# Design review: a helical minibinder for a DUF5615 domain-containing protein

The binder covers a patch made of one helix, two short stretches of strand and the neighboring loops on a DUF5615 domain-containing protein from Verrucomicrobiota. None of these binders has been made or tested, so all structures and binding effects are computed predictions.

Target sequence: MIFLIDMNLPPAWREMLTFDDCSALHWSEVGRGNDSDLSIIEYARNHDCVIVTQDLDFGDILQYTGATKPSVIQIRLENNDPQQCRDAVTSLLRFVNNELAAGALVTISPRKHRVRVLPFPSSTKTNES

Starting binder, 63 residues: SMTLAEAYQRLDRMYPDFDRELERYRRENGDSAAARAEMARMEMDTLHRLGDLAAEYLAQQAQ

The two are predicted to dock like this:
């Protein structure tokens, strides 16, 4: 599994997410700091990466496009220091490995852990489910 | 042994308990620098408890 770390997370997350058979790239190594979220999504889809971000907009884009990939990990931690969060984050990512491989939006937070399977339902329907 | 569904249910039960605990702490102790530091430590402790549950499930699957 290859993680693609968004610009809004510390570069130290690259080393943290290099565990088991996983590898990681920071977007600064691949593209430009001002590239759009759509550019990051396209790269991740083409290279089978899982996006890791603190940005909440990726969920909206995935819902709007109805995409099945890429998987996205949303990090919602007040303290994102790898030395303090590494063991917990890596255990939670191992726990959802199959969902991430199949296509999911996963939220990592001490207040809410959520796994939403892709594709999302259309937002233009009056869907009560 | 714990199933995947049971693991998710246990994780879901931990969140309301900790959220109430953090809310109570904030109400009783305010928003000083010391109070914010304690709440951050409580949240990190909760994250590790969630990680420990995930690790427990994974260890069972490796057996």
């Amino acid at each position: 599994m290859i993680f693609l770390i968004d610009m809004n997370l510390p570069p130290a997350w690259r080393e943290m997410l290099t565990f088991d058979d996983c590898s990681a790239l920071h977007w600064s190594e691949v593209g430009r700091g001002n590239d759009s979220d759509l550019s990051i999504i396209e790269y991740a889809r083409n290279h089978d990466c899982v996006i890791v971000t603190q940005d909440l907009d990726f969920g909206d884009i995935l819902q709007y496009t109805g995409a099945t990939k890429p998987s996205v990990i949303q990090i919602r931690l007040e303290n994102n220091d790898p030395q303090q969060c590494r063991d917990a984050v890596t255990s939670l990512l191992r726990f959802v490995n199959n969902e991430l491989a199949a296509g999911a939006l996963v939220t990592i937070s001490p207040r809410k852990h959520r796994v939403r399977v892709l594709p999302f339902p259309s937002s233009t329907k009056t869907n009560e489910s | 042994s714990m199933t995947l569904a049971e693991a998710y249910q246990r994780l879901d039960r931990m969140y309301p308990d900790f959220d109430r605990e953090l809310e109570r702490y904030r109400r009783e102790n305010g928003d000083s620098a010391a109070a914010r530091a304690e709440m951050a430590r409580m949240e990190m402790d909760t994250l590790h408890r969630l990680g420990d549950l995930a690790a427990e499930y994974l260890a069972q699957q490796a057996q």

The target helix offers a hydrophobic strip of A88, L92 and F95, and the target loop from S109 to H113 offers a proline, basic side chains and exposed backbone. The starting binder uses two helices to gather L4, A7, Y8, L11, A54, Y57 and L58 around target F95. Binder Y15 lies along the loop, while binder M44, L47 and H48 cover the start of the target helix and the segment before it.

## L11→F and L22→A

L11→F and L22→A in the binder's first helix, compared with the starting design, produce tighter predicted binding. L11 meets only target F95, whereas the larger phenylalanine also reaches target L92, as binder L50 now does. A22 gives up a glancing contact with target R111. Fuller coverage of the hydrophobic strip is a plausible reason, though neither mutation is tried alone. Both carry forward.

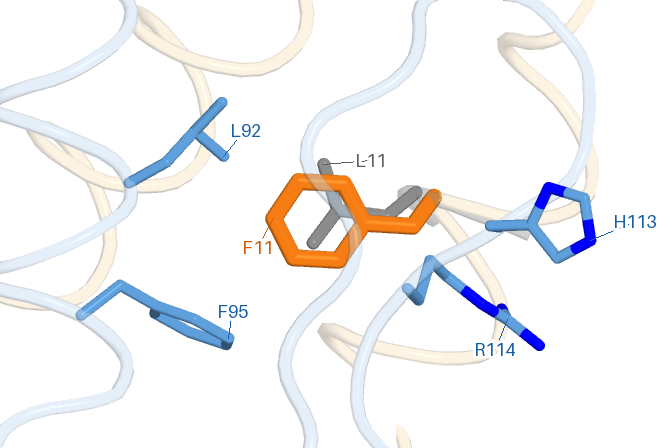
Binder L11→F, with the old side chain in gray, the new one in orange and target L92, F95, H113 and R114 in blue. The close-ups each come from a single predicted structure, whose polar contacts are dashed; only those that persist from model to model count as bonds in the text.

## L4→G and F11→V

The predicted outcome of L4→G with F11→V is a large loss of binding. Both original side chains rest on target F95, and F11 also covers target L92. The variant cannot be placed reliably on the target, but shrinking both residues presumably strips away hydrophobic cover.

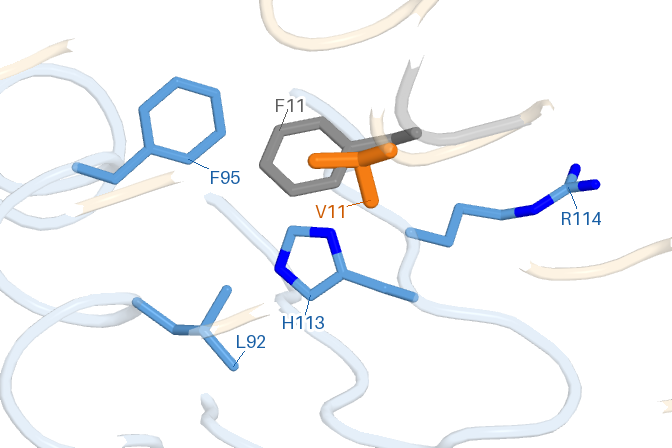
Binder F11→V beside target L92, F95, H113 and R114.

## A34→E

The thing to know about A34→E is that it weakens the modelled interaction. Neither residue at this second-helix position keeps contact with the target. Elsewhere, binder F11 gains target H113 and binder D19 forms a salt bridge with target R111, so the contacts do not explain the loss.

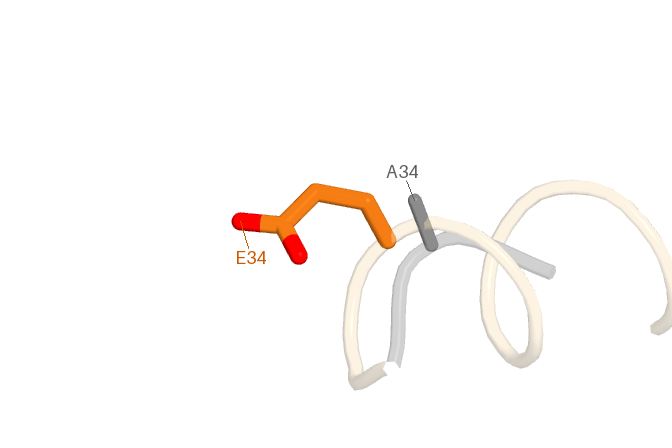
Binder A34→E, with no target residue near enough to draw.

## L4→F and E43→K

With L4→F and E43→K, predicted binding goes down sharply. Beforehand, L4 touches target F95, and E43 in the second helix sits against target P110 and pairs with R111, despite the nearby target E78. No dependable bound arrangement emerges for the variant. Lysine may repel R111, and phenylalanine may crowd F95.

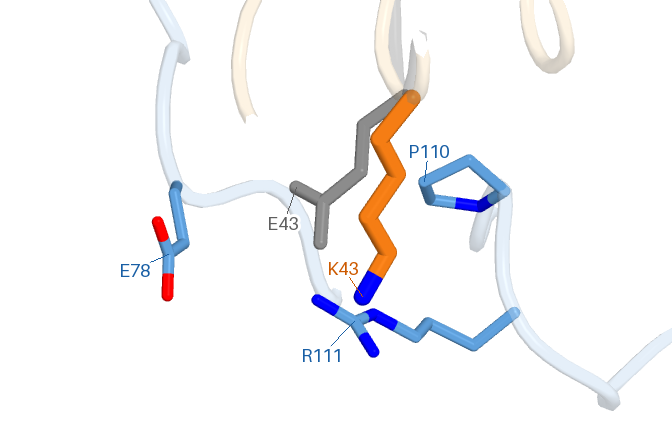
Binder E43→K, overlaid on the earlier pose, with target E78, P110 and R111.

## D12→Y

D12→Y is expected to leave the binder holding the target far less tightly. D12, in the first helix, has no lasting target contact, and tyrosine only grazes target H113 and R114. Binder R26 also comes near the like-charged target R111. The bulky ring may disturb the fit along this loop, though these small shifts hardly explain so large a loss.

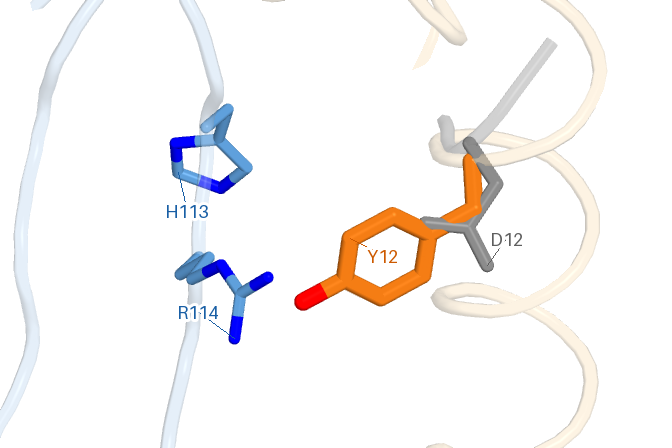
Binder D12→Y beside target H113 and R114.

## L4→I and M44→I

When L4→I and M44→I are introduced, the modelled complex is weaker. I4 only brushes target F95 and E99, where leucine sits firmly on F95. I44 keeps target N79 but loses methionine's contacts with Q84 and C85. Isoleucine branches close to the backbone and may lack the shape or reach for either site.

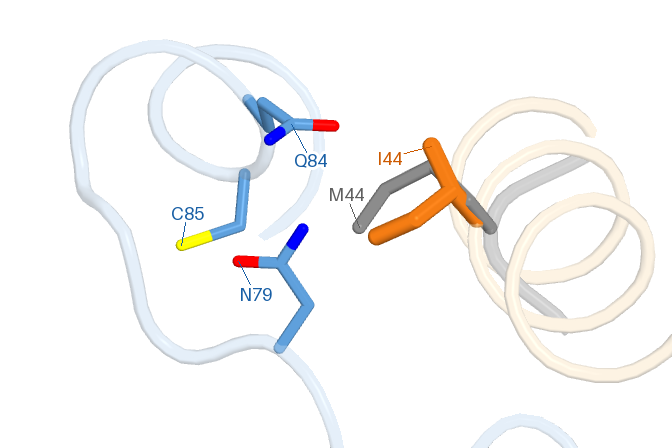
Binder M44→I with target N79, Q84 and C85.

## D31→E and D45→N

D31→E and D45→N, compared with the best design so far, produce looser predicted binding. Position 31 lies in the binder's loop and position 45 in its second helix. Neither engages the target before or after, so the contacts offer no explanation.

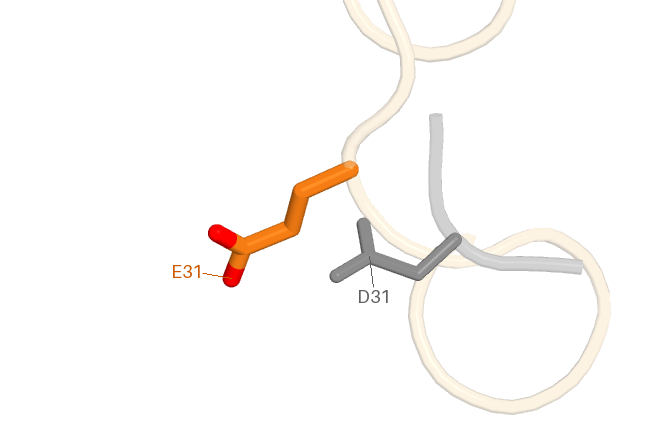
Binder D31→E, with no target residue close enough to show.

## F11→Q and M44→H

The computed outcome of F11→Q with M44→H is a large loss of binding. F11 covers target L92 and F95, and M44 spans target N79, Q84 and C85. The variant has no trustworthy placement, but its more polar side chains are probably harder to bury.

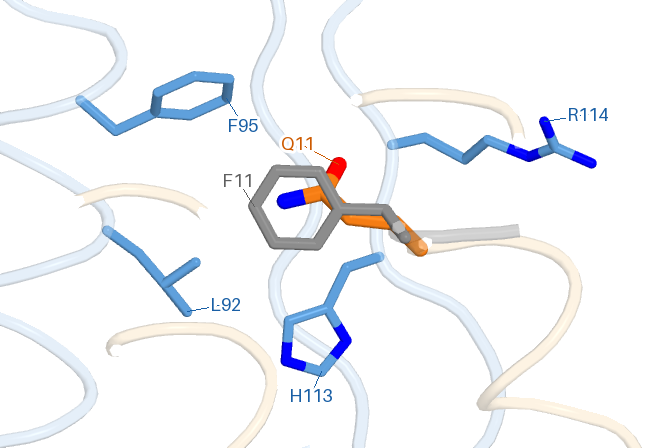
Binder F11→Q with target L92, F95, H113 and R114.

## Y8→L and D12→Y

The point about Y8→L with D12→Y is that it greatly weakens the predicted interaction. Y8, in the first helix, lies against target F95 and V115, and the variant's contacts are too uncertain to describe. Because D12→Y alone fares so poorly, this says little about leucine at position 8.

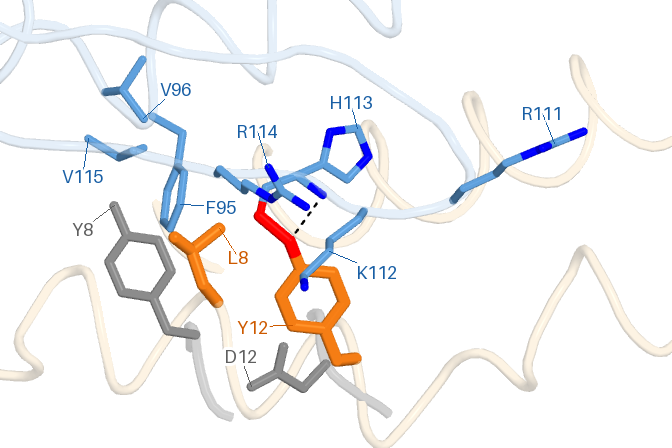
Binder Y8→L and D12→Y, with target residues including F95, H113, R114 and V115.

## A22→L and H48→N

With A22→L and H48→N, predicted binding goes down. The restored L22 skims target R111, and binder D19 forms a salt bridge to that arginine. H48 hydrogen-bonds to the backbone of target Q84 and leans on A88, while the shorter asparagine scarcely reaches either. Either mutation could be responsible.

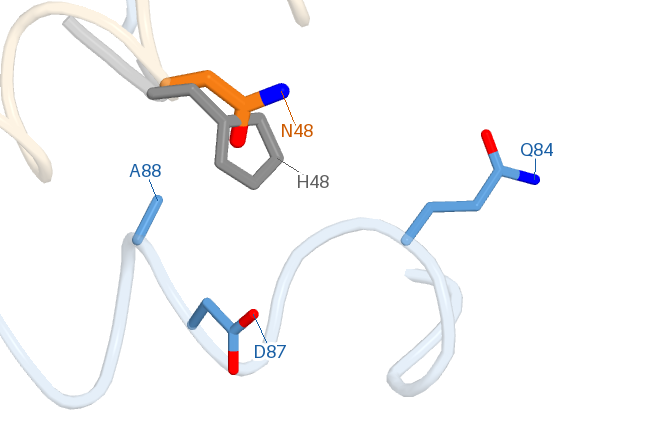
Binder H48→N beside target Q84, D87 and A88.

## D12→G and L58→I

D12→G with L58→I is predicted to leave the binder holding the target about as tightly. Position 12 stays clear of the target, and I58, late in the second helix, keeps leucine's contacts with target R94 and F95. Binder E43 moves away from the like-charged target E78, while binder H48 loses target A88, changes that may offset each other. Neither mutation is kept.

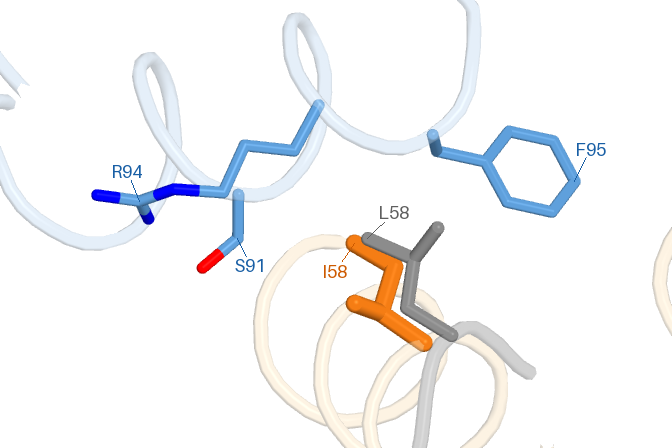
Binder L58→I with target S91, R94 and F95.

## F18→E and H48→W

When F18→E and H48→W are introduced, the predicted complex is far weaker. F18, in the first helix, rests against target R111, and H48 meets target Q84 and A88. Where the variant sits is unclear. Glutamate removes an aromatic surface for the arginine to lie on, and tryptophan may be too large beside the target helix.

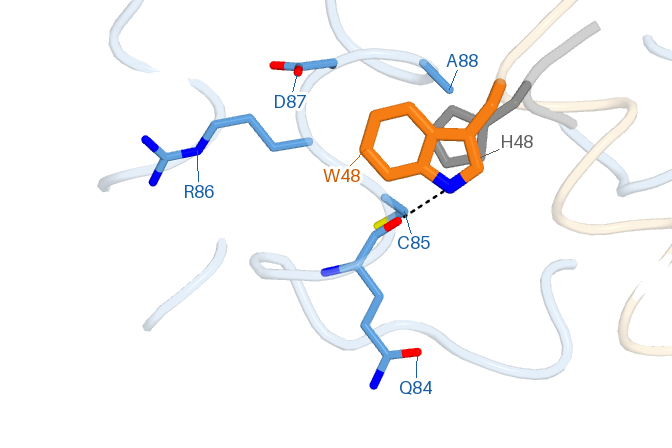
Binder H48→W alongside target Q84 through A88.

## Y15→E and F18→I

Y15→E and F18→I, set against the best design so far, produce looser computed binding. Y15 lies across target P110, R111 and K112 and hydrogen-bonds to the backbone of H113, whereas glutamate retains only R111. Position 18 trades target R111 for P110. Removing both rings probably leaves this loop poorly covered.

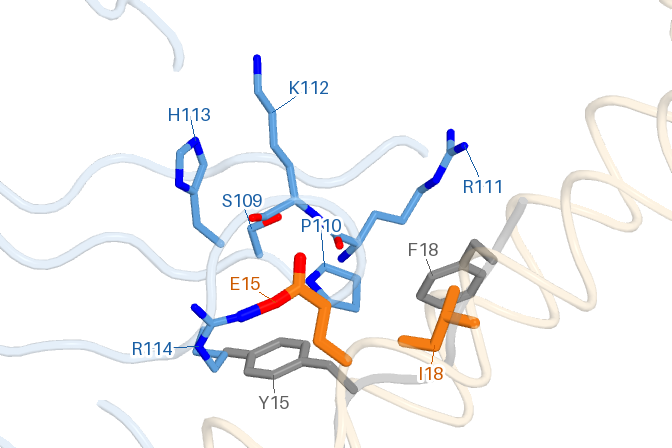
Binder Y15→E and F18→I alongside target S109 through R114.

## L4→G and D12→N

The predicted outcome of L4→G with D12→N is a large loss of binding. G4 makes only faint contact with target F95 and E99, N12 grazes target H113, and binder E43 loses its salt bridge to target R111. Glycine removes leucine's hydrophobic bulk and may loosen the helix, although N12 could contribute too.

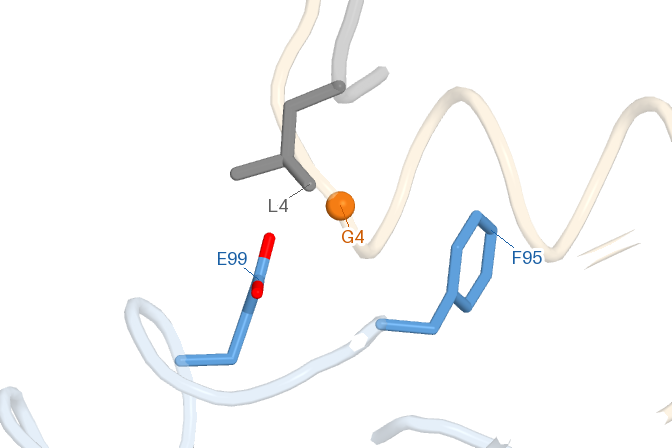
Binder L4→G, with the old binder overlaid on the new pose, near target F95 and E99.

## F18→E and E43→A

The thing to know about F18→E with E43→A is that it greatly weakens the modelled interaction. E18 lets go of target R111, and A43 keeps target P110 but cannot form the salt bridge to R111. Binder L50 also loses target L92. New contacts from binder F11, Y15 and D19 to target H113, the S109 backbone and R111, respectively, apparently fail to compensate.

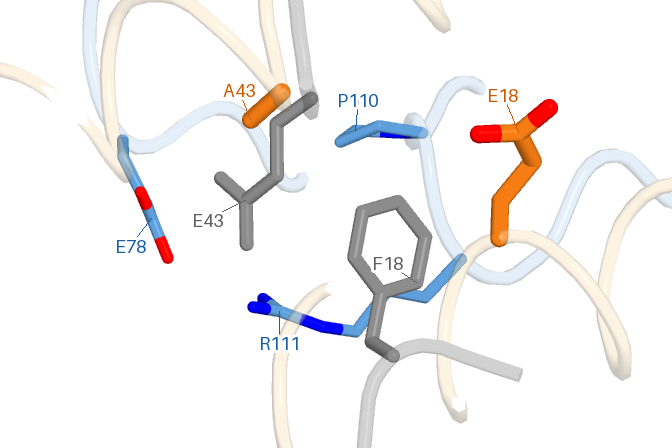
Binder E43→A and F18→E with target E78, P110 and R111.

## H48→I

With H48→I, predicted binding stays about where it is. Isoleucine gives up the hydrogen bond to the backbone of target Q84 and only brushes target A88, which suggests that this bond is dispensable. The best design so far keeps H48.

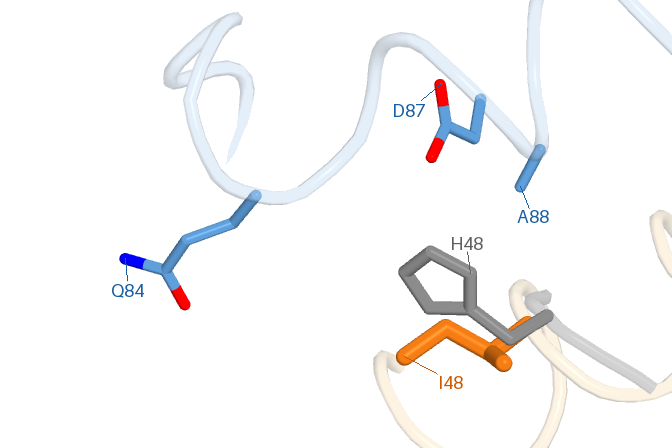
Binder H48→I beside target Q84, D87 and A88.

## T46→Q

T46→Q is expected to leave the binder holding the target more tightly. Threonine, in the second helix, touches target P110, and the longer glutamine keeps that contact while adding a hydrogen bond to the proline's backbone. Binder L50 now reaches P110, binder D19 pairs with target R111, and binder E43 clears target E78, although binder R26 nears the like-charged R111. The new bond plausibly seats the loop better. Q46 carries forward.

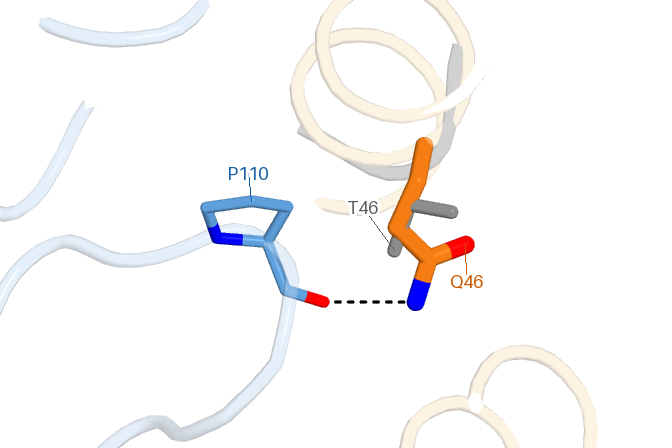
Binder T46→Q with target P110.

## L4→P and L58→F

When L4→P and L58→F are introduced, the modelled complex is far weaker. Both leucines flank target F95. P4 hardly reaches it, and F58 keeps only target R94. Uncovering F95 is a likely cause, and proline may also distort the start of the first helix.

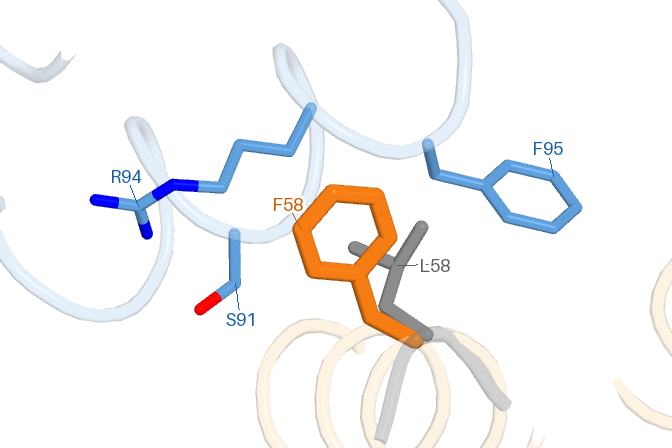
Binder L58→F beside target S91, R94 and F95.

## F18→Y and L50→A

F18→Y and L50→A, compared with the best design so far, produce looser predicted binding. Y18 keeps target R111 and adds P110. A50, in the second helix, keeps target L92 but trades P110 for H113, and binder L47 gains target C85. Alanine may underfill the space between the target's helix and loop, but its effect cannot be separated from tyrosine's.

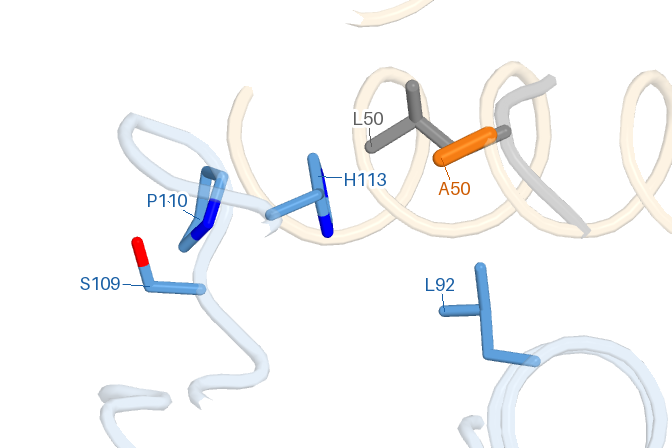
Binder L50→A with target L92, S109, P110 and H113.

## The design with L11→F, L22→A and T46→Q

The best design overall carries these three mutations. It is predicted to bind far better than the start, and its interface is modelled with confidence.

Final sequence: SMTLAEAYQRFDRMYPDFDREAERYRRENGDSAAARAEMARMEMDQLHRLGDLAAEYLAQQAQ

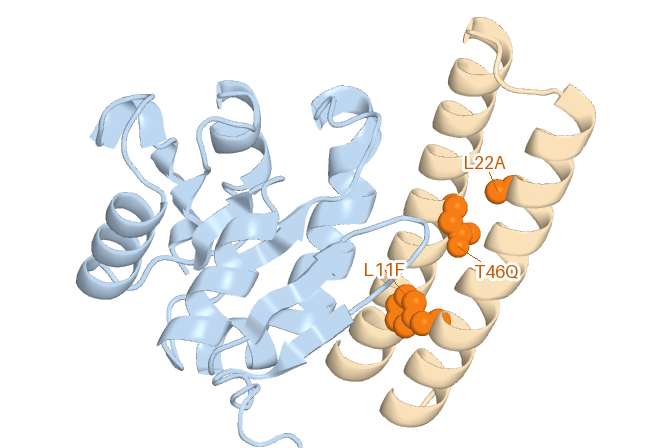
The final complex, with the target in pale blue, the binder in pale orange and the side chains that differ from the start as orange spheres.

The predictions favor close hydrophobic cover of target L92 and F95, supplied by binder L4, A7, Y8, F11, L50, A54, Y57 and L58. Leucine appears to suit position 4, an aromatic ring position 11, and leucine or isoleucine position 58. Toward the start of the target helix, they favor the flexible binder M44 beside L47, while position 48 accepts histidine or isoleucine.

Along the target loop around P110 and R111, they favor aromatic residues at binder positions 15 and 18, an acid at 43 to pair with R111, and glutamine at 46 to reach the backbone. Q46 is the only gain traced to a single mutation, and most other preferences are inferred from paired changes.

The predictions argue against shrinking the side chains around target F95, putting glycine or proline at binder position 4, making position 11 polar, placing acids at 15 or 18, and adding tyrosine at 12. Positions away from the interface also need care, since A34→E and the pair D31→E and D45→N lower predicted binding without steadily touching the target.